Sequence changes in a minibinder against a DUF1801 domain-containing protein

The surface covered by the binder on its target, the DUF1801 domain-containing protein of Agromyces mariniharenae, consisted mostly of strands and loops, with methionine and aromatic side chains alongside polar and charged ones. All structures and binding outcomes described here were predicted by computation, and none was measured in an assay.

Target sequence: MGEMSDYIAGLEEPERDLIERIRARAVSLVPEAVEGVSYGMPALRYRDSPLLSLMSTKDHIGLYPFSPEVVSSVQGELEGWSWSKGTIRFTPEHPLPESLVDRIILLRRDQIDAAKKR

Starting binder, 72 residues: MESKEARLLKRFFSYFEKLIDIIFNDPEANKKKLRKIYKKLKKVYKKLKDNRHIRKFDQYFLQFLKEFLKEN

Structure prediction before any mutation:
């Protein structure tokens, strides 16, 4: 059982189910990703770099792609959602579209691959 | 009517996300700001330490910040 799965297991519904579905989708898209801790956050890690974290904050779910550049790349699709340089915020009642979540994950994966050169 | 615990949780997560924004953007250039916000986060944490969702932050995030700010 990994650190991100352990964090998710302690959450209340409906946040637990939504965050777990995104975690599972991220692993499906990036099978090499492993659970760990990054910057003190339960996270998926890819090629020794942080890929994705999600956390419930009671007011919202925070999605943390560990990259201001990734957030900036998708900000045109975030009308209706709150965001900042390191955080995209959503709720179970107003979730991010699945295709947008996929794109965020893959942009971060591609950024990590580019930084590793091969 | 919002409870005292709910207000404190909102403050805690507000500080958490401000710290996250600095950590992912330029943490070394902003260490003084990190220290200021970390001190505020700890004060709110003390009032919430028995909350089960906040106890996981003590294990990971607060420990990370303590080490990061001490070791420069």
């Amino acid at each position: 059982m990994g650190e991100m799965s352990d964090y998710i297991a302690g959450l209340e519904e409906p946040e637990r189910d939504l965050i777990e579905r995104i975690r599972a989708r991220a692993v499906s898209l990036v099978p090499e990703a492993v659970e760990g801790v990054s910057y003190g956050m339960p996270a998926l890690r890819y090629r020794d770099s942080p890929l994705l974290s999600l956390m419930s904050t009671k007011d919202h779910i925070g999605l943390y792609p560990f990259s201001p550049e990734v957030v900036s790349s998708v900000q045109g699709e975030l009308e209706g959602w709150s965001w900042s340089k390191g955080t995209i915020r959503f709720t179970p009642e107003h979730p991010l579209p699945e295709s947008l979540v996929d794109r965020i994950i893959l942009l971060r994966r591609d950024q990590i691959d580019a930084a590793k050169k091969r | 009517m919002e409870s005292k615990e709910a207000r404190l949780l909102k403050r805690f997560f507000s500080y958490f996300e401000k710290l996250i924004d600095i950590i992912f953007n330029d943490p070394e250039a902003n260490k003084k700001k990190l220290r200021k916000i970390y001190k505020k986060l700890k004060k709110v944490y003390k009032k919430l330490k028995d909350n089960r969702h906040i106890r996981k932050f003590d294990q990971y995030f607060l420990q990370f910040l303590k080490e990061f700010l001490k070791e420069n």

On the binder's first helix, Phe16, Ile20, Ile23 and Phe24 covered a largely hydrophobic patch including target Tyr39, Met41, Met55, Tyr64 and Phe66, while Glu17 and Asp21 supplied hydrogen bonds. The third helix reached target Glu12, and the fourth lay against target Val37, Tyr39 and Gly40. Each trial applied changes chosen by a script to the baseline, meaning the best design up to that point.

Trial 1, p.Leu9Phe + p.Glu17Arg, ranked far worse than the starting design. Binder Leu9 had rested against target Lys58, while binder Glu17 had hydrogen-bonded to target His60 and Tyr64 and formed a salt bridge with Arg89. The variant could not be placed reliably, so repulsion between the arginines was only a plausible explanation.

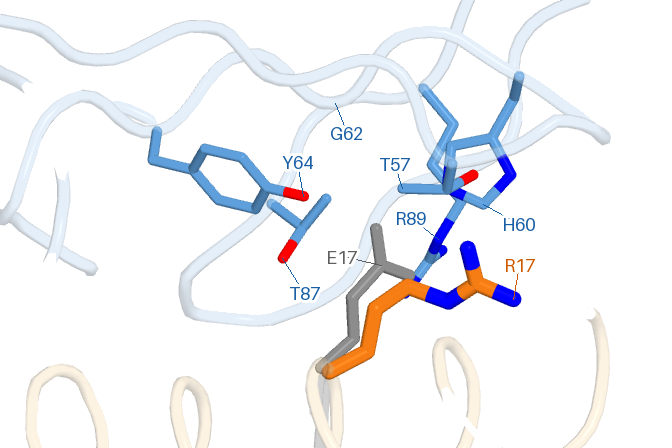
The p.Glu17Arg variant laid onto the earlier pose, with the old side chain gray, the new one orange and target residues including His60, Tyr64 and Arg89 blue. The close-ups each come from a single predicted structure, whose polar contacts are dashed; only those that persist from model to model count as bonds in the text.

In trial 2, p.Glu17Gln + p.Asp21His sent computed binding sharply down. Both first-helix carboxylates were removed, including that of Asp21, which had hydrogen-bonded to target Ser84 and the Gly86 backbone. No dependable pose emerged to show what the replacements did.

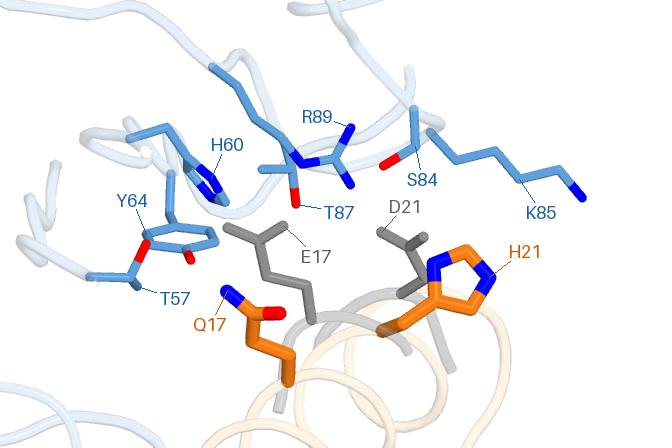
The changes p.Glu17Gln + p.Asp21His near target His60, Tyr64, Ser84 and Arg89.

Trial 3 combined p.Glu17Asp + p.Tyr60Glu and was far inferior by the score. The shorter aspartate may have failed to reach target Arg89, while the fourth helix lost a ring that had lain against target Val37 and Gly40. The binder's placement was too uncertain to confirm either explanation.

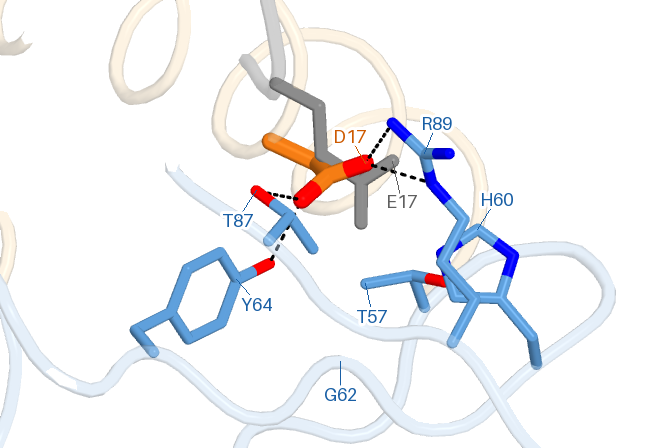
The change p.Glu17Asp beside target His60, Tyr64 and Arg89.

With p.Phe24Val alone, trial 4 strengthened the modelled interaction and became the baseline. This first-helix phenylalanine had contacted target Tyr39, Phe66 and Pro68, and valine kept Phe66 and Pro68. A compact hydrophobic side chain may have fitted more comfortably, although the contacts alone did not explain the gain.

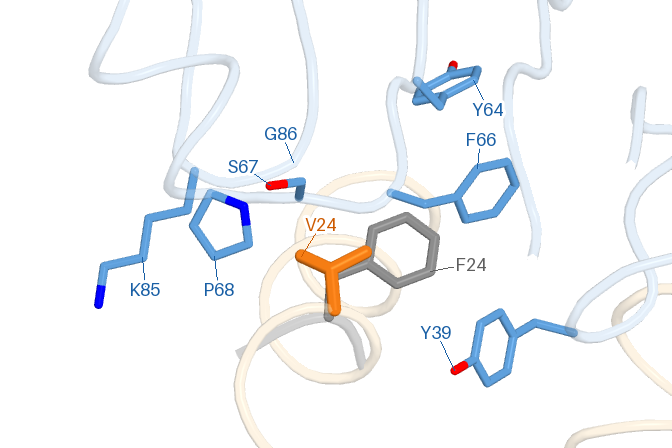
The change p.Phe24Val among target Tyr39, Phe66 and Pro68.

The trial 5 variant, p.Leu9Gln + p.Phe16Tyr, was predicted to bind more weakly. Binder Gln9 still met target Lys58, but Tyr16 retained only target Met55, whereas phenylalanine had also reached Met41 and Tyr64. The added hydroxyl may have suited this hydrophobic patch poorly, though its effect was not isolated.

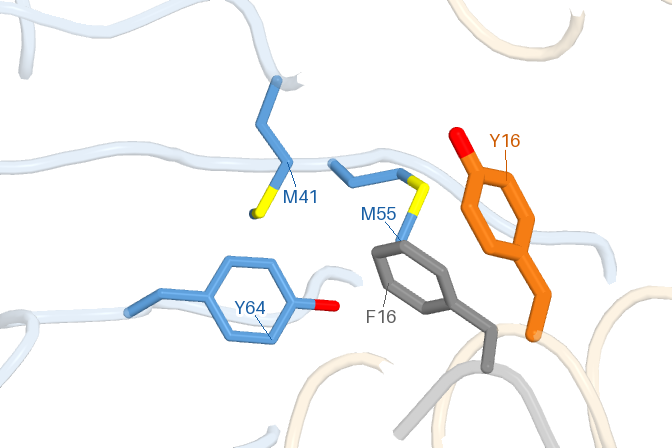
The change p.Phe16Tyr with target Met41, Met55 and Tyr64.

Trial 6 introduced p.Ile20Met + p.Phe64Tyr and ranked far worse. Binder Met20 kept target Met41 and added Tyr64, while the new fourth-helix tyrosine preserved contact with target Tyr39 and Gly40. Elsewhere, binder Phe16 lost target Met41 and binder Lys10 lost its salt bridge to target Asp59, suggesting a less favorable seating of the first helix.

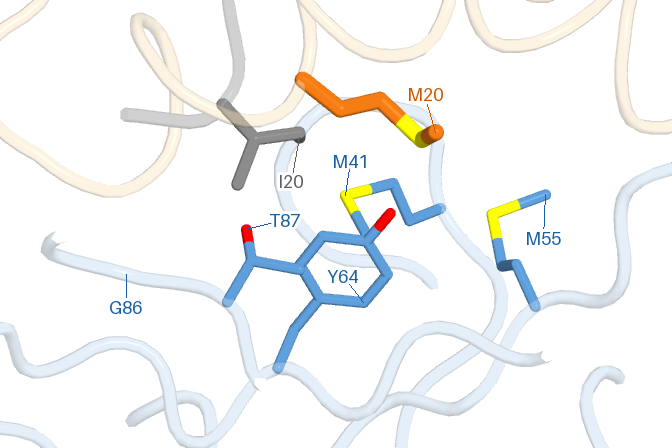
The change p.Ile20Met near target Met41, Tyr64 and Gly86.

In trial 7, p.Asp21Asn alone made the modelled interaction much weaker. Asparagine still hydrogen-bonded to target Ser84 but exchanged the Gly86 backbone for Thr87, and binder Leu9 and Lys10 lost target Lys58 and Asp59. Since asparagine and aspartate are similar in size, the result pointed to a need for the carboxylate, a good acceptor for backbone hydrogen bonds.

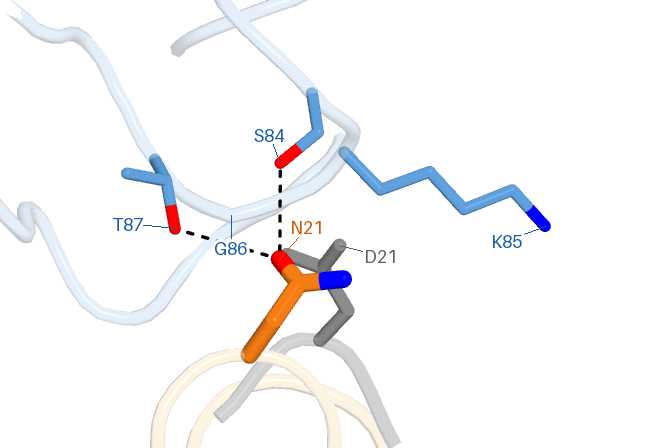
The change p.Asp21Asn beside target Ser84, Lys85, Gly86 and Thr87.

For p.Phe16Arg + p.Phe61Lys, in trial 8, computed binding went down. Binder Arg16 found no lasting partner where phenylalanine had covered target Met41, Met55 and Tyr64. In the fourth helix, Lys61 hydrogen-bonded to the target Gly40 backbone, as the Phe61 backbone had, and also touched target Met55. Lost hydrophobic cover probably contributed, but the changes were not separated.

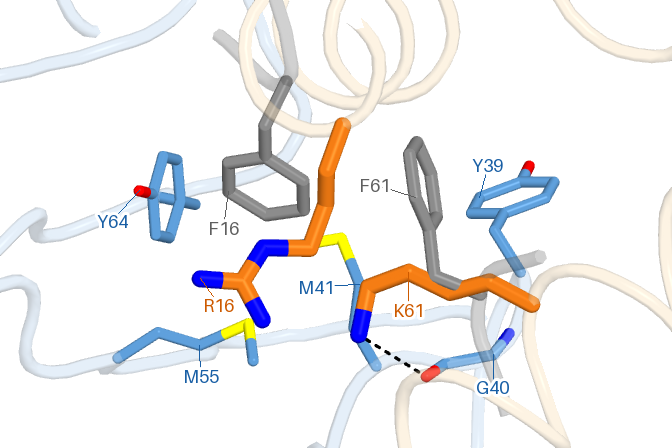
The changes p.Phe16Arg + p.Phe61Lys with target Gly40, Met41, Met55 and Tyr64.

Trial 9, p.Arg52Trp, was inferior by the score. The third-helix arginine had formed a salt bridge with target Glu12, whereas tryptophan lay against target Gly10 and hydrogen-bonded to its backbone. This apparently did not make up for the lost charge pair and the separation of binder Phe16 from target Met55.

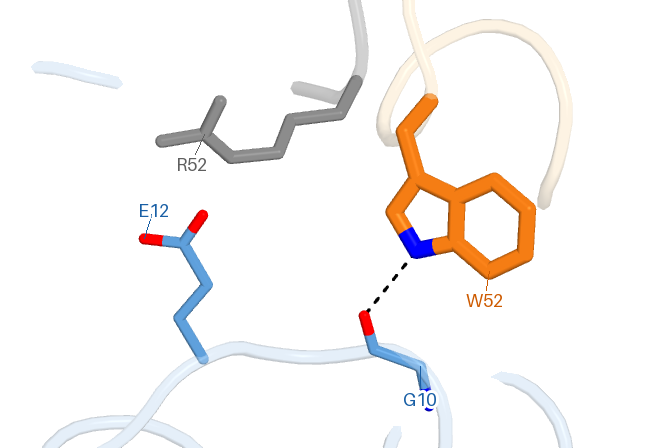
The change p.Arg52Trp near target Gly10 and Glu12.

The changes p.Phe13Tyr + p.Asp21Leu weakened the modelled interaction in trial 10. Either ring at binder position 13 rested on target Thr57. Leucine, however, only grazed target Lys85 and Gly86 and could not reproduce the aspartate's hydrogen bonds, and binder Glu17 lost its bond to target His60. Given trial 7, the missing carboxylate was the likelier cause.

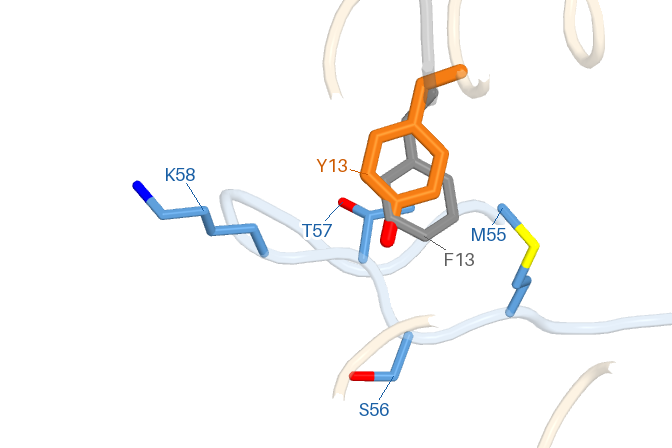
The change p.Phe13Tyr alongside target Met55, Ser56, Thr57 and Lys58.

Trial 11, p.Asp58Asn + p.Tyr60Lys, ranked far better, and both changes entered the baseline. Binder loop residue 58 had no persistent target contact before or after, and Lys60 merely brushed target Gly40, where tyrosine had rested. Binder His53, however, newly engaged target Tyr7 and Gly10. The benefit may have come indirectly, through third-helix positioning or a more positive overall charge, and could not be assigned to either change.

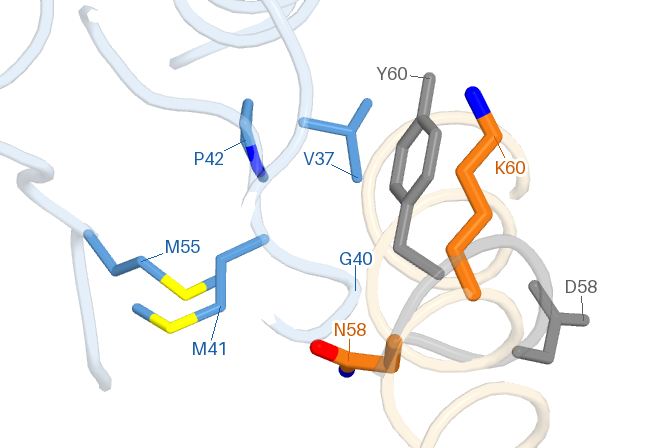
The changes p.Asp58Asn + p.Tyr60Lys with target Val37, Gly40 and Pro42.

With p.Ile23Glu + p.Lys60Ile, the trial 12 design was predicted to bind much more weakly. Binder Ile60 gained contact with target Glu3, Val37 and Pro42, and Glu23 stayed against target Tyr39, but binder Phe16 lost target Tyr64. Placing a charge where isoleucine had covered an aromatic ring may have been costly; the extra packing at position 60 did not rescue the pair.

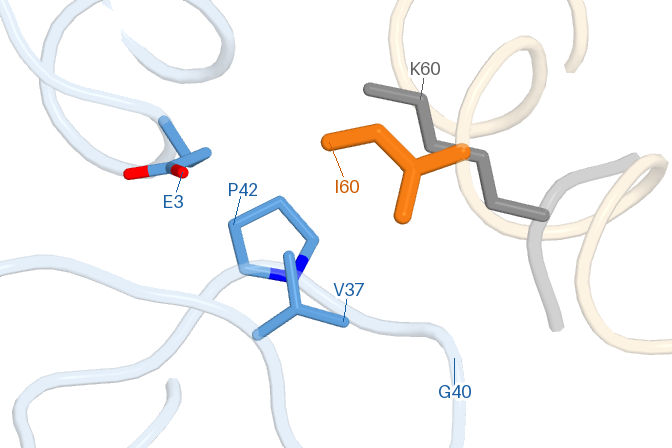
The change p.Lys60Ile among target Glu3, Val37, Gly40 and Pro42.

Trial 13 made p.Ala6Pro + p.Glu17His, and computed binding fell. Binder His17 hydrogen-bonded to target Tyr64 and Arg89 but lacked the salt bridge and the bond to His60. Proline lost alanine's marginal contact with target Lys58 and may also have strained the first helix, so either change could have contributed.

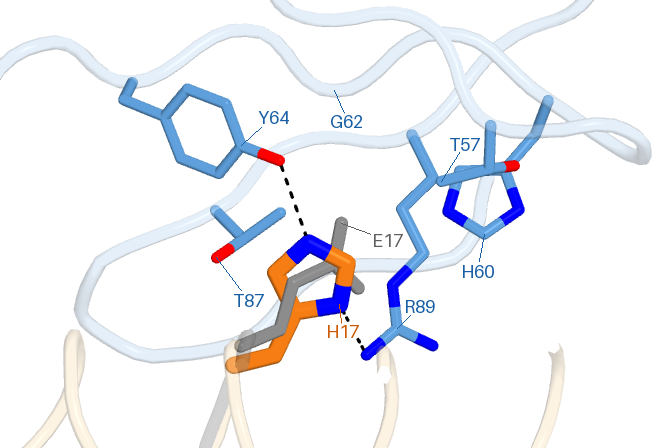
The change p.Glu17His near target His60, Tyr64, Thr87 and Arg89.

In trial 14, p.Asn25Asp left the modelled interaction essentially unchanged and was not retained. The first-helix asparagine had only skimmed target Pro68 and Lys85, whereas aspartate formed a salt bridge with Lys85. Losses elsewhere, including the contact of binder His53 with target Tyr7, may have offset that gain.

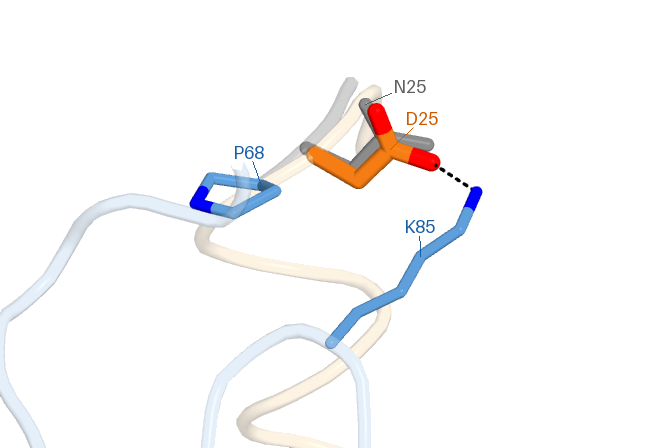
The change p.Asn25Asp beside target Pro68 and Lys85.

Trial 15, p.Glu17Lys + p.Phe64Tyr, proved far inferior by the score. Binder Lys17 lost the glutamate's bonds and put a positive charge near target Arg89. The pose shifted, and the new fourth-helix tyrosine left target Tyr39, kept Gly40 and reached Glu3, Val37 and Pro42. Charge repulsion was a likely contributor, although the tyrosine's share was unknown.

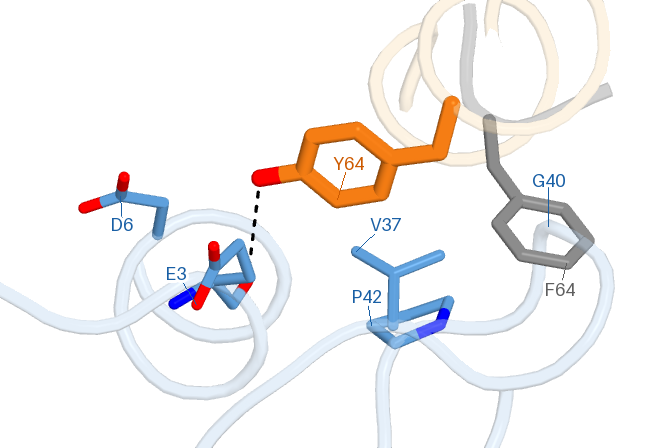
The change p.Phe64Tyr near target Glu3, Val37, Gly40 and Pro42, with the old binder laid onto the new pose.

Under p.Phe13Tyr + p.Glu17Arg, in trial 16, computed binding dropped steeply. Binder Tyr13 kept the contact with target Thr57. Binder Arg17 still touched target Thr87, but lost the hydrogen bonds to His60 and Tyr64 and faced Arg89 with a like charge. This again suggested a site suited to the charge and reach of glutamate.

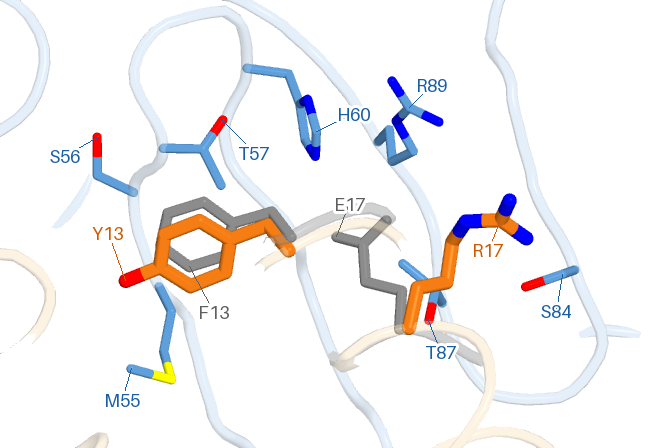
The changes p.Phe13Tyr + p.Glu17Arg with target Thr57, His60, Thr87 and Arg89.

Trial 17 paired p.Ile20Met + p.Lys56Gly, and the modelled interaction became much weaker. Binder Met20 kept target Met41 and traded Gly86 for Tyr64 and Phe66. Glycine removed a salt bridge to target Asp6 and may have loosened the third helix, whose His53 lost target Tyr7 and Gly10. Methionine had also appeared in trial 6, leaving both changes suspect.

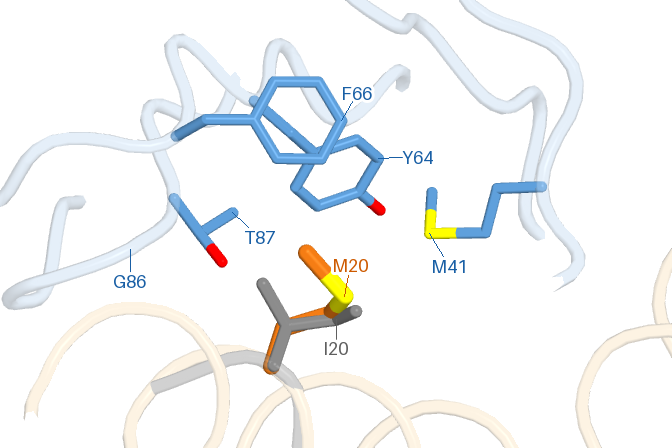
The change p.Ile20Met among target Met41, Tyr64, Phe66 and Gly86.

The trial 18 design, p.Asn25Met + p.His53Arg, was predicted to bind more tightly and became the baseline. Binder Met25 settled against target Pro68 and Lys85, which asparagine had scarcely reached. Binder residue 53 left target Asp6, Tyr7 and Gly10, with arginine instead hydrogen-bonding to Ser56 and the Ser56 and Thr57 backbone and lying along Lys58. Added nonpolar contact, arginine's long-reaching donor groups, or both could have explained the gain.

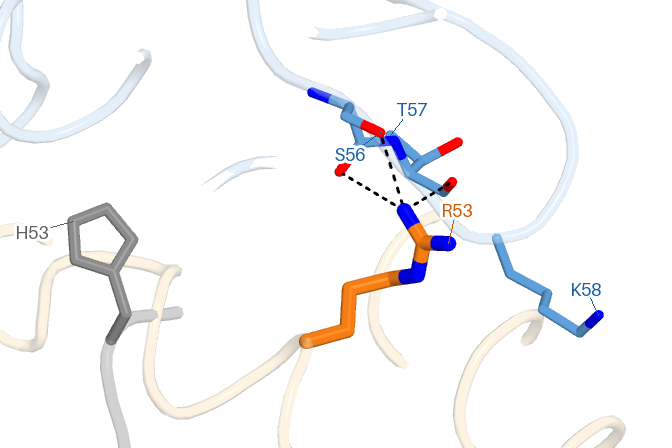
The change p.His53Arg near target Ser56, Thr57 and Lys58, with the old binder laid onto the new pose.

The best design overall came from trial 18 and carried p.Phe24Val + p.Asn25Met + p.His53Arg + p.Asp58Asn + p.Tyr60Lys. It ranked far better than the starting design, and its interface was predicted with confidence.

Final binder: MESKEARLLKRFFSYFEKLIDIIVMDPEANKKKLRKIYKKLKKVYKKLKDNRRIRKFNQKFLQFLKEFLKEN

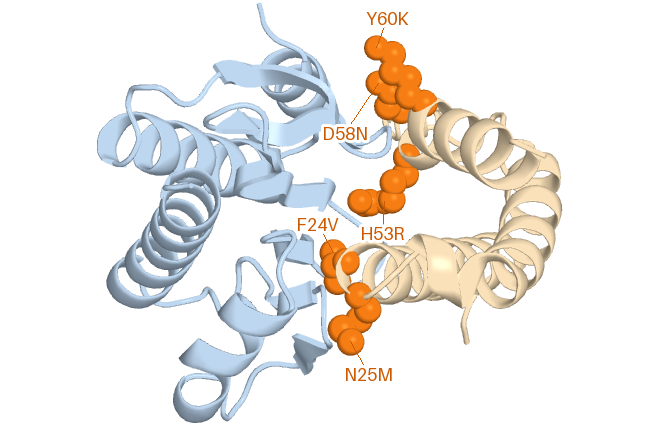
The whole final complex, with the target pale blue, the binder pale orange and side chains that differ from the start as orange spheres.

The predictions favored a first helix that combined acidic anchors with closely fitted hydrophobic side chains. Binder Glu17 served target His60, Tyr64 and Arg89, and binder Asp21 served target Ser84 and the Gly86 backbone. Every variant that replaced either ranked worse, although only Asp21 was changed alone. For the patch around target Tyr39, Met41, Met55 and Phe66, the favored binder residues were Phe16, Ile20, Ile23 and the compact Val24.

Around this core, the predictions favored binder Arg52 opposite target Glu12, and the best design kept Phe61 and Phe64 at the target's Tyr39 and Gly40 loop. Binder Asn58 with Lys60, and Met25 with Arg53, were supported only as pairs. The predictions argued against a positive charge facing target Arg89 or a neutral residue at binder position 21. Less certainly, because the changes came in pairs, they also disfavored polar or charged side chains at binder positions 16 and 23, methionine at 20, tyrosine at 64, and proline or glycine within the helices.